A lysine with a tyrosine close by on either side marks the helix where much of this binding site lies. The target is a glutaredoxin domain-containing protein from Aquificaceae, and the binder is a nanobody, which reaches it mainly through three loops, CDR1, CDR2 and CDR3.

Target sequence: MKFLLVTQEVCPRCDRAKKLLREVQREVPFEWEEVDMYEMLDTFTYLGIATTPVLLLEDEDEDYTEEHILFMGELPRKWRLKEIIESYIEKYAEPEREAV

Starting binder sequence: QVQLQESGGGLVQAGGSLRLSCAASGRTSSIFGMAWFRQTPGKEREFVAAINDITDETLYADSVKGRLTISRGNAKNTVSLQMNVLKPDDTAVYYCAASVSIRLLSPAYWGQGTQVTVSS

The two are predicted to dock like this:
Amino acid sequence: MKFLLVTQEVCPRCDRAKKLLREVQREVPFEWEEVDMYEMLDTFTYLGIATTPVLLLEDEDEDYTEEHILFMGELPRKWRLKEIIESYIEKYAEPEREAV
Amino acid sequence: QVQLQESGGGLVQAGGSLRLSCAASGRTSSIFGMAWFRQTPGKEREFVAAINDITDETLYADSVKGRLTISRGNAKNTVSLQMNVLKPDDTAVYYCAASVSIRLLSPAYWGQGTQVTVSS
Repeated sequence: MKFLLVTQEVCPRCDRAKKLLREVQREVPFEWEEVDMYEMLDTFTYLGIATTPVLLLEDEDEDYTEEHILFMGELPRKWRLKEIIESYIEKYAEPEREAV
Repeated sequence: QVQLQESGGGLVQAGGSLRLSCAASGRTSSIFGMAWFRQTPGKEREFVAAINDITDETLYADSVKGRLTISRGNAKNTVSLQMNVLKPDDTAVYYCAASVSIRLLSPAYWGQGTQVTVSS
């Protein structure tokens, strides 16, 4: 499980988001990677995303849907972001369920 | 295993309201989100609404925006669908669904369904 922060140059909200993710990462063990928006232009066009930063849950097959978008524009405050990340860690720590 | 039980369906006149409820039981810790779908005879099942279990973000089909609202229920592992200003076209079997991945429109578990009938 890994998060992607999609950013662009000259983006104050992106700088704040990176700082916030680094702060949370000191308290909670999770993986994230910064990705330049230019590398994801096709995905952004398909999903209709017109802003940065965007926090995504990484898809191993690069088959992104609206559901992979956790936040657009501004990330939530640290306590909320931490709570959400911890919840994803817990969900992905559980055994994968067999489809019914 | 996850079991889903819908309730709250019934007969209502056009313009009226209903509140559907769905309770999840079993291995509910694996659920990423819950959703409502509906199906009329002779048509494919269609998405109505979903809620992300972690973020509380909601998704809606365009046909229901502003009239139908998904929310968490009062009880643990419960979701509700508030249905307002009902139209005869809303007549369908409503299914509760649960996803074991972030793909809330591709659920792994389904309820038995509850009939909603909207008369003129």

Residues are numbered sequentially along each chain. The lysine is target K91, and its neighbours are Y88 and Y92. In the starting model, binder S29 and I31 each make a backbone hydrogen bond to K91, while F32 lies against all three helix residues. CDR2 adds I54, over I84, S87, Y88 and K91. CDR3 covers a different patch: I102 sits on L57, E67 and H68, R103 pairs with the acids D59 and D63, and L104 and L105 hydrogen-bond to E67 through their backbones.

The structures are computed, and every shift in binding is likewise a prediction, not a measurement. Whether any of these designs really binds is unknown. Each round mutates the running best, which at first is the starting design.

## Round 1: F32→Y / I102→W

Problem: How is predicted binding affected by F32→Y in CDR1 together with I102→W in CDR3?

Solution: Negatively, and by a large margin; the starting design stays the running best. F32 had been resting on target Y88, K91 and Y92, and I102 on L57, E67 and H68. With both changed, the model no longer settles on a believable bound arrangement, so there are no new contacts to read. Tyrosine adds a polar hydroxyl and tryptophan adds bulk, but the pair was tested together, so neither can be singled out.

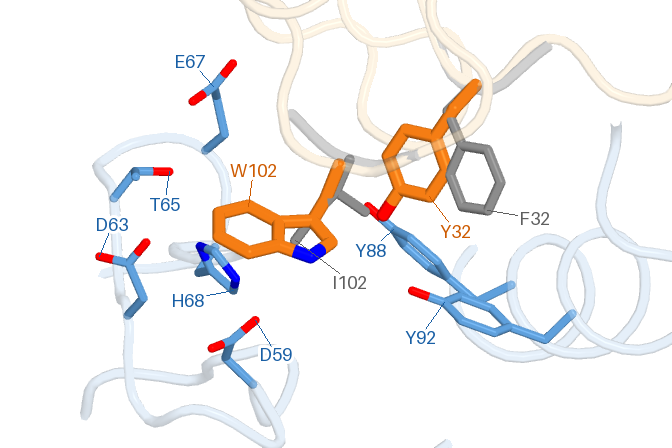
Close-up of F32→Y / I102→W laid onto the earlier design's pose, with the old side chains in gray, the new ones in orange and target residues D59, D63, T65, E67, H68, Y88 and Y92 in blue. These views use one predicted model apiece and draw its polar contacts as dashes; some don't hold up in repeat predictions, and the text doesn't count them.

## Round 2: I102→T

Problem: How would you characterise the predicted impact of I102→T, a single CDR3 mutation, on the bound state?

Solution: The bound state is strongly destabilised in the prediction, and the running best is kept. Isoleucine at 102 covers target L57, E67 and H68. With threonine there, no trustworthy pose emerges. Threonine is smaller and more polar, so a likely reason is that it gives up greasy contact, particularly with L57.

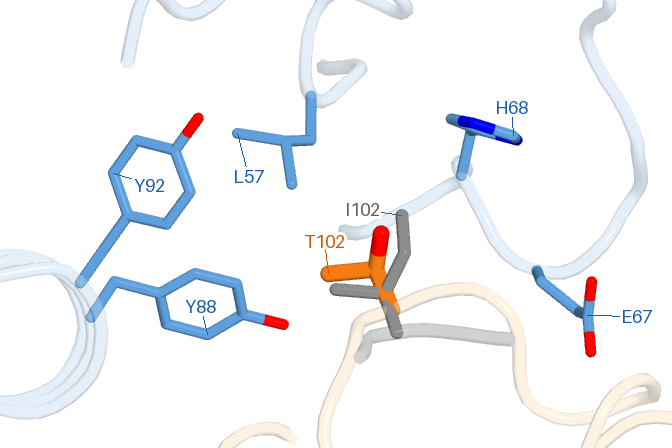
Close-up of I102→T with target residues L57, E67, H68, Y88 and Y92.

## Round 3: F32→Q

Problem: Would the binder be expected to bind better or worse after F32→Q in CDR1?

Solution: Much worse, according to the prediction, so F32 remains. The phenylalanine lies across Y88, K91 and Y92 of the target helix; the glutamine variant yields no dependable bound pose. Glutamine is polar and has no ring, which probably suits a surface framed by two tyrosines poorly.

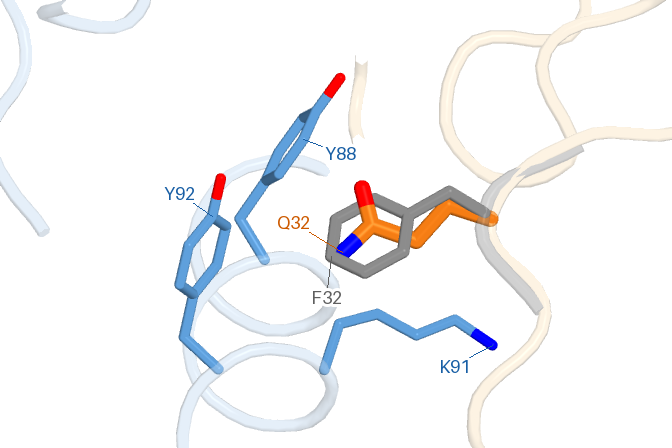
Close-up of F32→Q laid onto the earlier design's pose, with target residues Y88, K91 and Y92.

## Round 4: T55→I

Problem: What consequence does T55→I, in CDR2, have for the predicted binding of the binder to the target?

Solution: Binding is predicted to become stronger, a plain gain, and T55→I enters the running best. The threonine had touched only target I84. The isoleucine keeps that contact and adds L70. Both target residues are hydrophobic, so a larger, greasier side chain plausibly finds more to hold here.

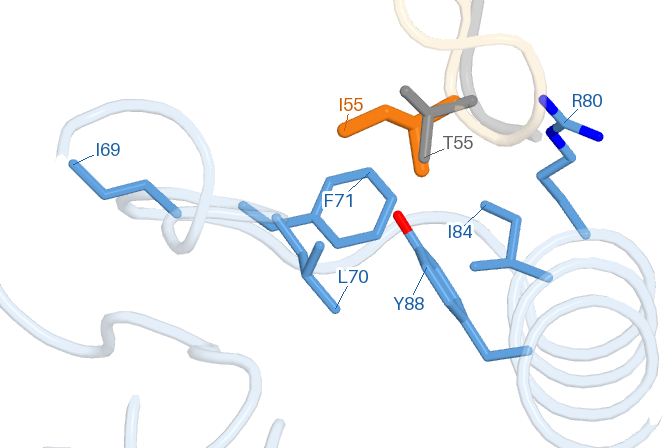
Close-up of T55→I with target residues I69, L70, F71, R80, I84 and Y88.

## Round 5: I54→Q

Problem: Is predicted binding to the target worse or better with I54→Q, next door in CDR2?

Solution: Far worse, and the running best is unchanged. I54 covers I84, S87, Y88 and K91 on the target, and its backbone hydrogen-bonds to R80. Once glutamine replaces it, the model finds no convincing way to dock. Glutamine has the length to reach the same area but brings a polar amide, which may be a poor match for contacts such as I84.

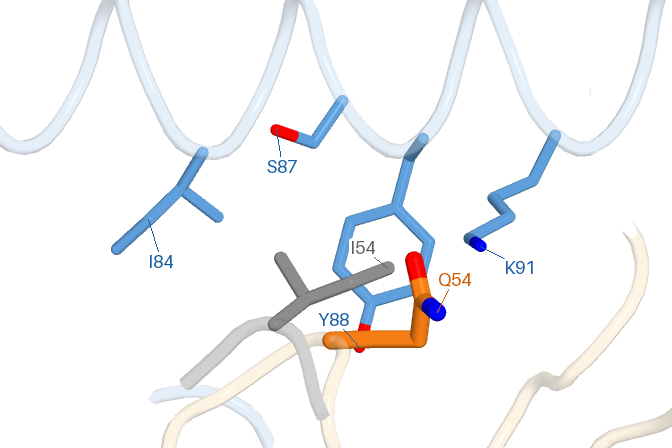
Close-up of I54→Q laid onto the earlier design's pose, with target residues I84, S87, Y88 and K91.

## Round 6: R103→H

Problem: How is predicted binding affected by R103→H in CDR3?

Solution: Very negatively, so the arginine stays. R103 forms salt bridges with target D59 and D63, and its side chain also hydrogen-bonds to the backbone of D63. The histidine version has no reliable pose. Histidine is shorter and usually carries little positive charge near neutral pH, so it is likely a weak stand-in between two acids.

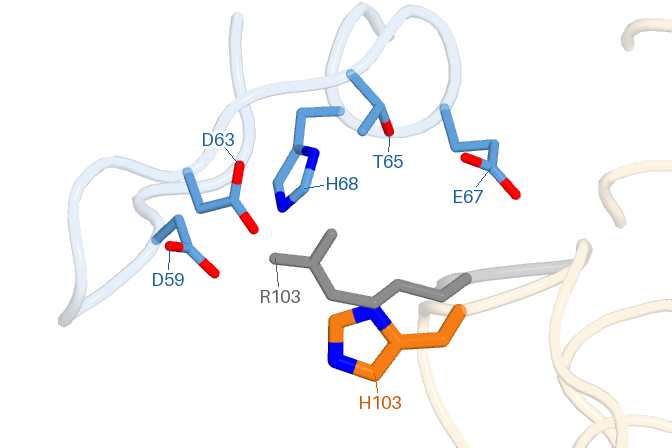
Close-up of R103→H laid onto the earlier design's pose, with target residues D59, D63, T65, E67 and H68.

## Round 7: L104→W / Y109→A

Problem: How would you characterise the predicted impact of L104→W / Y109→A, both in CDR3, on the bound state?

Solution: It is heavily destabilised, and neither mutation is carried forward. L104 rests on target E67 and hydrogen-bonds to it through its backbone, while Y109 only grazes E96. The double mutant has no clear bound pose. The leucine had more contact to lose, and tryptophan is much bulkier, but the round cannot say which change did the damage.

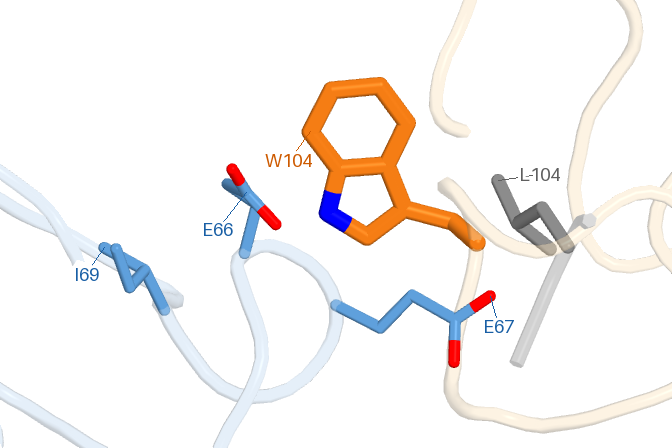
Close-up of L104→W with target residues E66, E67 and I69.

## Round 8: R103→V / L104→D

Problem: Would the binder be predicted to bind better or worse after R103→V / L104→D, two neighbours in CDR3?

Solution: Much worse, and the running best stands. Before the change, R103 bridges D59 and D63 while L104 sits against E67. Afterwards no confident arrangement survives. Valine removes a positive charge that faced two acids, and aspartate puts a negative one beside E67. Both look unfavourable on charge alone, though their shares cannot be separated.

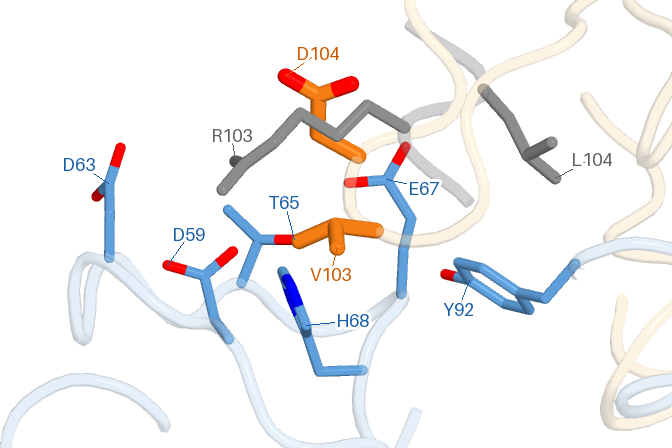
Close-up of R103→V / L104→D laid onto the earlier design's pose, with target residues D59, D63, T65, E67, H68 and Y92.

## Round 9: R103→Y

Problem: What consequence does R103→Y, on its own, have for the predicted binding of the binder to the target?

Solution: Binding becomes far weaker in the prediction, and R103 is retained. The arginine's salt bridges to D59 and D63, and its bond to the D63 backbone, have no visible replacement, because the tyrosine variant gives no pose worth reading. Tyrosine is large and can hydrogen-bond, but it is normally uncharged. That suggests size and polarity do not make up for the missing charge.

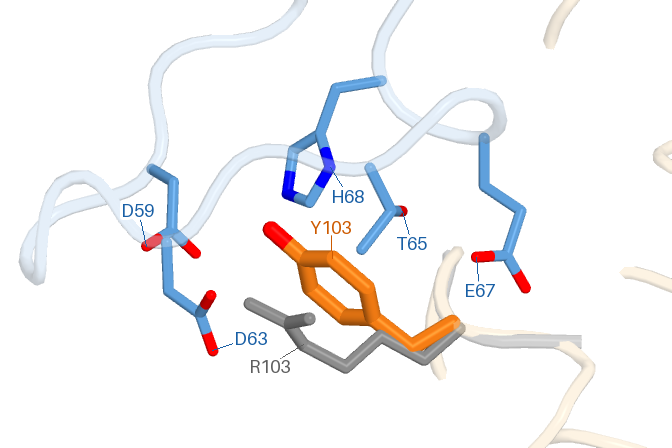
Close-up of R103→Y laid onto the earlier design's pose, with target residues D59, D63, T65, E67 and H68.

## Round 10: R27→L / I31→Y

Problem: Is predicted binding worse or better with R27→L / I31→Y, both in CDR1?

Solution: Much worse, so both original residues stay. R27 lies near target R97, positive beside positive, and I31 hydrogen-bonds to K91 through its backbone. The double mutant loses any confident pose. Removing the like charge at 27 might have been expected to help, so the contacts do not really explain this result, and the two mutations cannot be told apart.

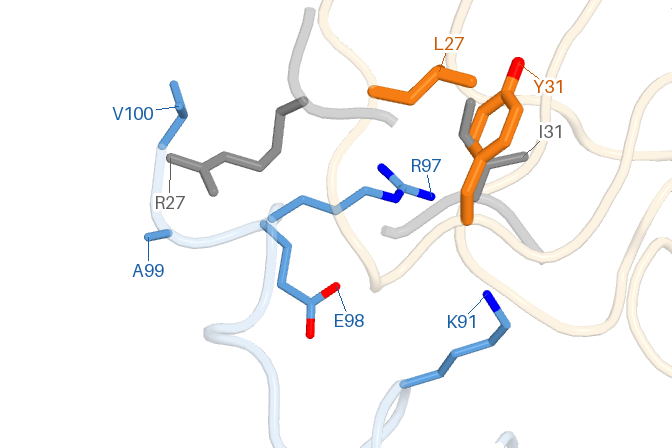
Close-up of R27→L / I31→Y with target residues K91, R97, E98, A99 and V100.

## Round 11: E57→N

Problem: How is predicted binding affected by E57→N in CDR2?

Solution: Very positively: this is a large predicted gain, and N57 joins I55 in the running best. E57 had no steady contact with the target. The asparagine's side chain hydrogen-bonds to the backbone of I69 and L70. Elsewhere, binder D53 gains a salt bridge with K91, and R103 now also touches H68. A short, neutral amide seems well suited to exposed backbone.

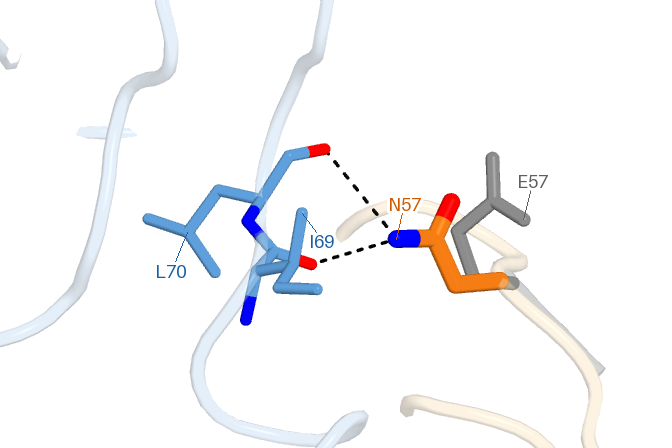
Close-up of E57→N with target residues I69 and L70.

## Round 12: R27→G

Problem: How would you characterise the predicted impact of R27→G, in CDR1, on the bound state?

Solution: The bound state is destabilised, plainly though not drastically, and R27 stays. The arginine's like-charged neighbour, target R97, is no longer a concern, but glycine makes no steady contact of its own. Further away, I102 loses E67 and Y88, and R103 loses H68. Glycine is also very flexible, which may unsettle the loop, but the contacts do not show how a change here reaches CDR3.

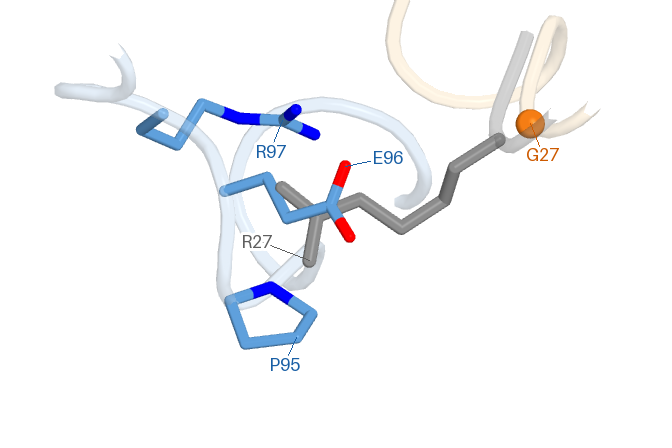
Close-up of R27→G with target residues P95, E96 and R97.

## Round 13: L104→N

Problem: Would the binder be expected to bind better or worse after L104→N in CDR3?

Solution: Much worse, and leucine is kept. L104 lies against target E67 and bonds to it through its backbone; with asparagine the model offers no dependable pose. Asparagine is smaller and polar, so lost hydrophobic bulk is a reasonable suspect.

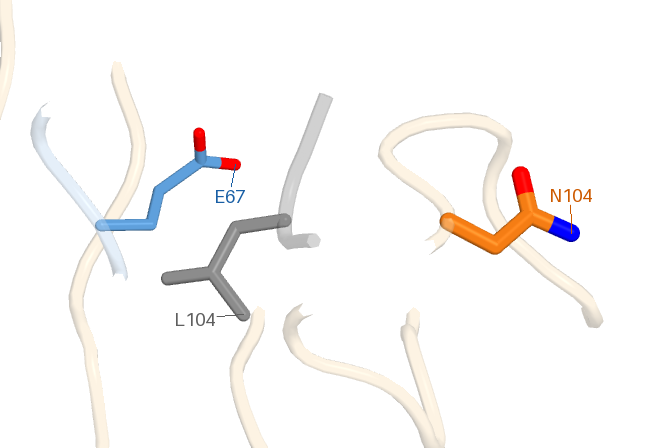
Close-up of L104→N laid onto the earlier design's pose, with target residue E67.

## Round 14: R27→Y

Problem: What consequence does R27→Y have for the predicted binding of the binder to the target?

Solution: Almost none; binding is predicted to stay about the same, and the running best keeps R27. The arginine sat near the like-charged R97, whereas the tyrosine hydrogen-bonds to target E94. That extra bond brings no clear benefit, perhaps because this position lies at the margin of the interface.

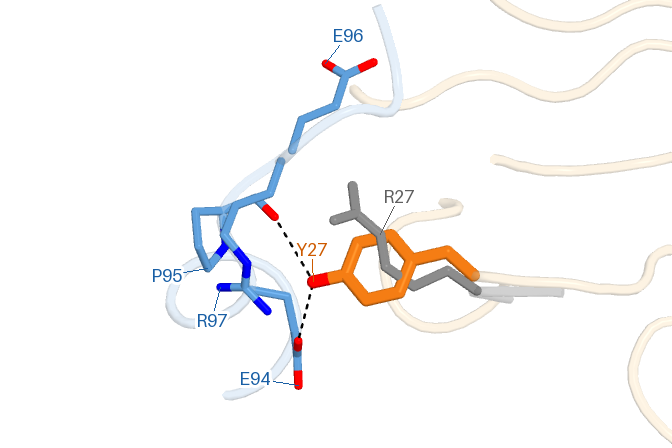
Close-up of R27→Y with target residues E94, P95, E96 and R97.

## Round 15: F32→W / I55→T

Problem: Is predicted binding worse or better with F32→W in CDR1 and I55→T in CDR2, which restores the starting residue at 55?

Solution: Better, by a plain margin, and both mutations enter the running best. W32 keeps Y88, K91 and Y92 and adds target L57. T55 makes only glancing contact where I55 had rested on L70, F71 and I84. Binder D56 gains a salt bridge with R80, while D53 loses its bridge to K91 and R103 loses H68. The larger aromatic ring may outweigh the losses, but the pair was not split.

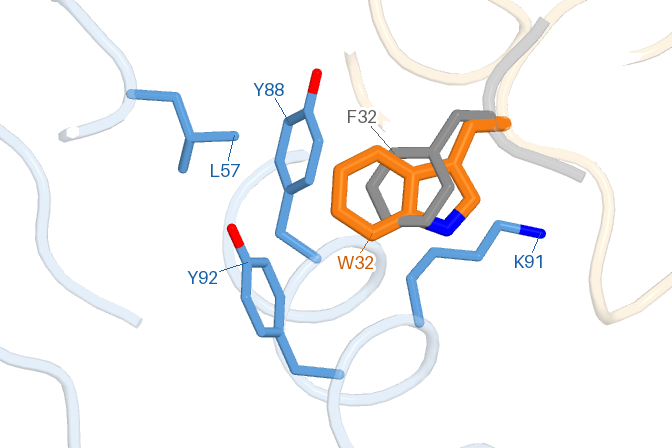
Close-up of F32→W with target residues L57, Y88, K91 and Y92.

## Round 16: L105→P

Problem: How is predicted binding affected by L105→P in CDR3?

Solution: Negatively, and severely, so L105 stays. This leucine's recorded role is a backbone hydrogen bond to target E67, and the proline variant has no credible pose. Proline stiffens the backbone and lacks its N–H, so it may well disturb a stretch that binds through its backbone.

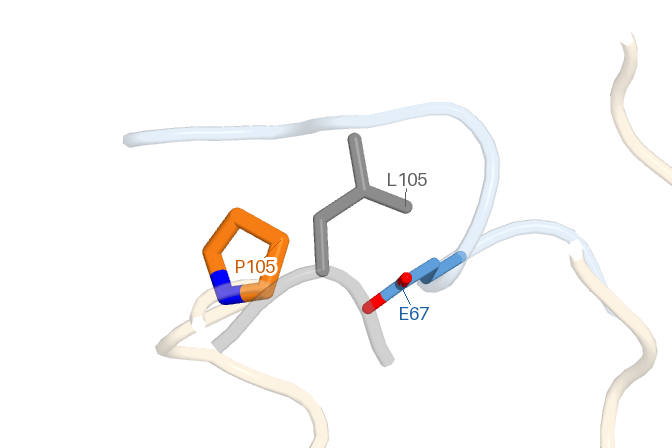
Close-up of L105→P with target residue E67.

## Round 17: N57→D / R103→F

Problem: How would you characterise the predicted impact of N57→D in CDR2 with R103→F in CDR3 on the bound state?

Solution: It is strongly destabilised, and the running best is untouched. N57 had been bonding to the backbone of I69 and L70, and R103 to D59 and D63. No clear pose remains to show what replaces them. Phenylalanine has no charge to offer the two acids, and aspartate swaps a neutral amide for a negative group; either could hurt, and the round does not separate them.

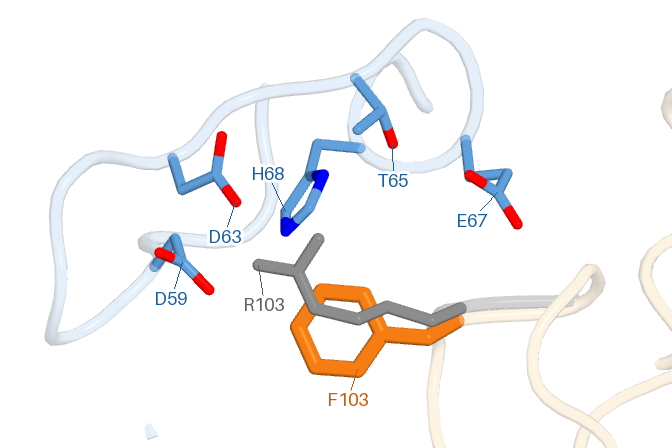
Close-up of R103→F laid onto the earlier design's pose, with target residues D59, D63, T65, E67 and H68.

## Round 18: N57→E

Problem: Would the binder be predicted to bind better or worse after N57→E, which restores the starting residue in CDR2?

Solution: Much worse, so N57 remains. The asparagine's bonds to the backbone of I69 and L70 disappear, and the glutamate merely brushes L70. Binder S29 also loses a hydrogen bond to E94. Glutamate is longer and negatively charged, and it appears unable to replace the compact neutral amide.

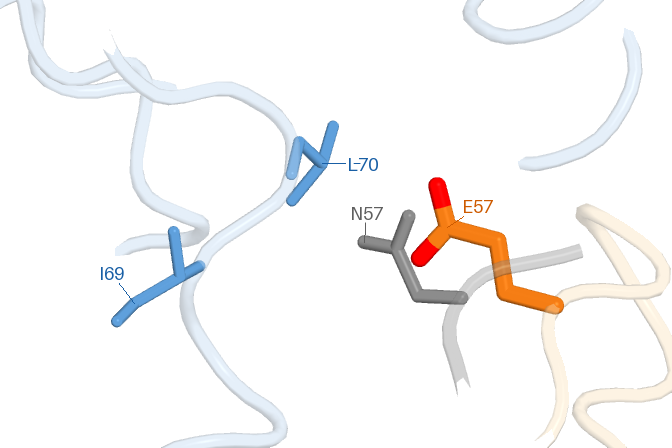
Close-up of N57→E with target residues I69 and L70.

The overall best is therefore the running best from round 15. It differs from the starting design at just two positions, W32 and N57, and is predicted to bind far better.

Final binder sequence: QVQLQESGGGLVQAGGSLRLSCAASGRTSSIWGMAWFRQTPGKEREFVAAINDITDNTLYADSVKGRLTISRGNAKNTVSLQMNVLKPDDTAVYYCAASVSIRLLSPAYWGQGTQVTVSS

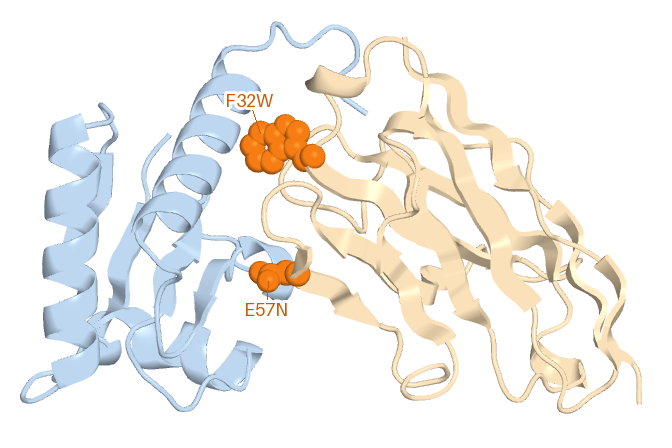
The whole final complex, with the target in pale blue, the binder in pale orange and the side chains that differ from the start shown as orange spheres.

## What this target wants from a binder

The predictions favor a broad aromatic side chain at 32, against target Y88, K91 and Y92. Tryptophan arrived in a winning pair, so its own share is unproven, but glutamine alone did badly. Beside it, 54 favors a hydrophobic residue; glutamine failed there too.

At 57 the preference is for asparagine, whose side chain reaches the backbone of I69 and L70. Glutamate is clearly disfavored, and aspartate is doubtful, having been tried only alongside another change. Position 55 is less settled: isoleucine helped at first, yet threonine returned in a pair that scored better still.

In CDR3, arginine at 103 looks essential for meeting D59 and D63, since no replacement held up, whether tested alone or in a pair. Isoleucine at 102 and leucine at 104 are also favored, with polar substitutes best avoided. Proline should be kept out of 105, where the backbone meets E67. Position 27 matters less: tyrosine is tolerated, but glycine costs some predicted binding.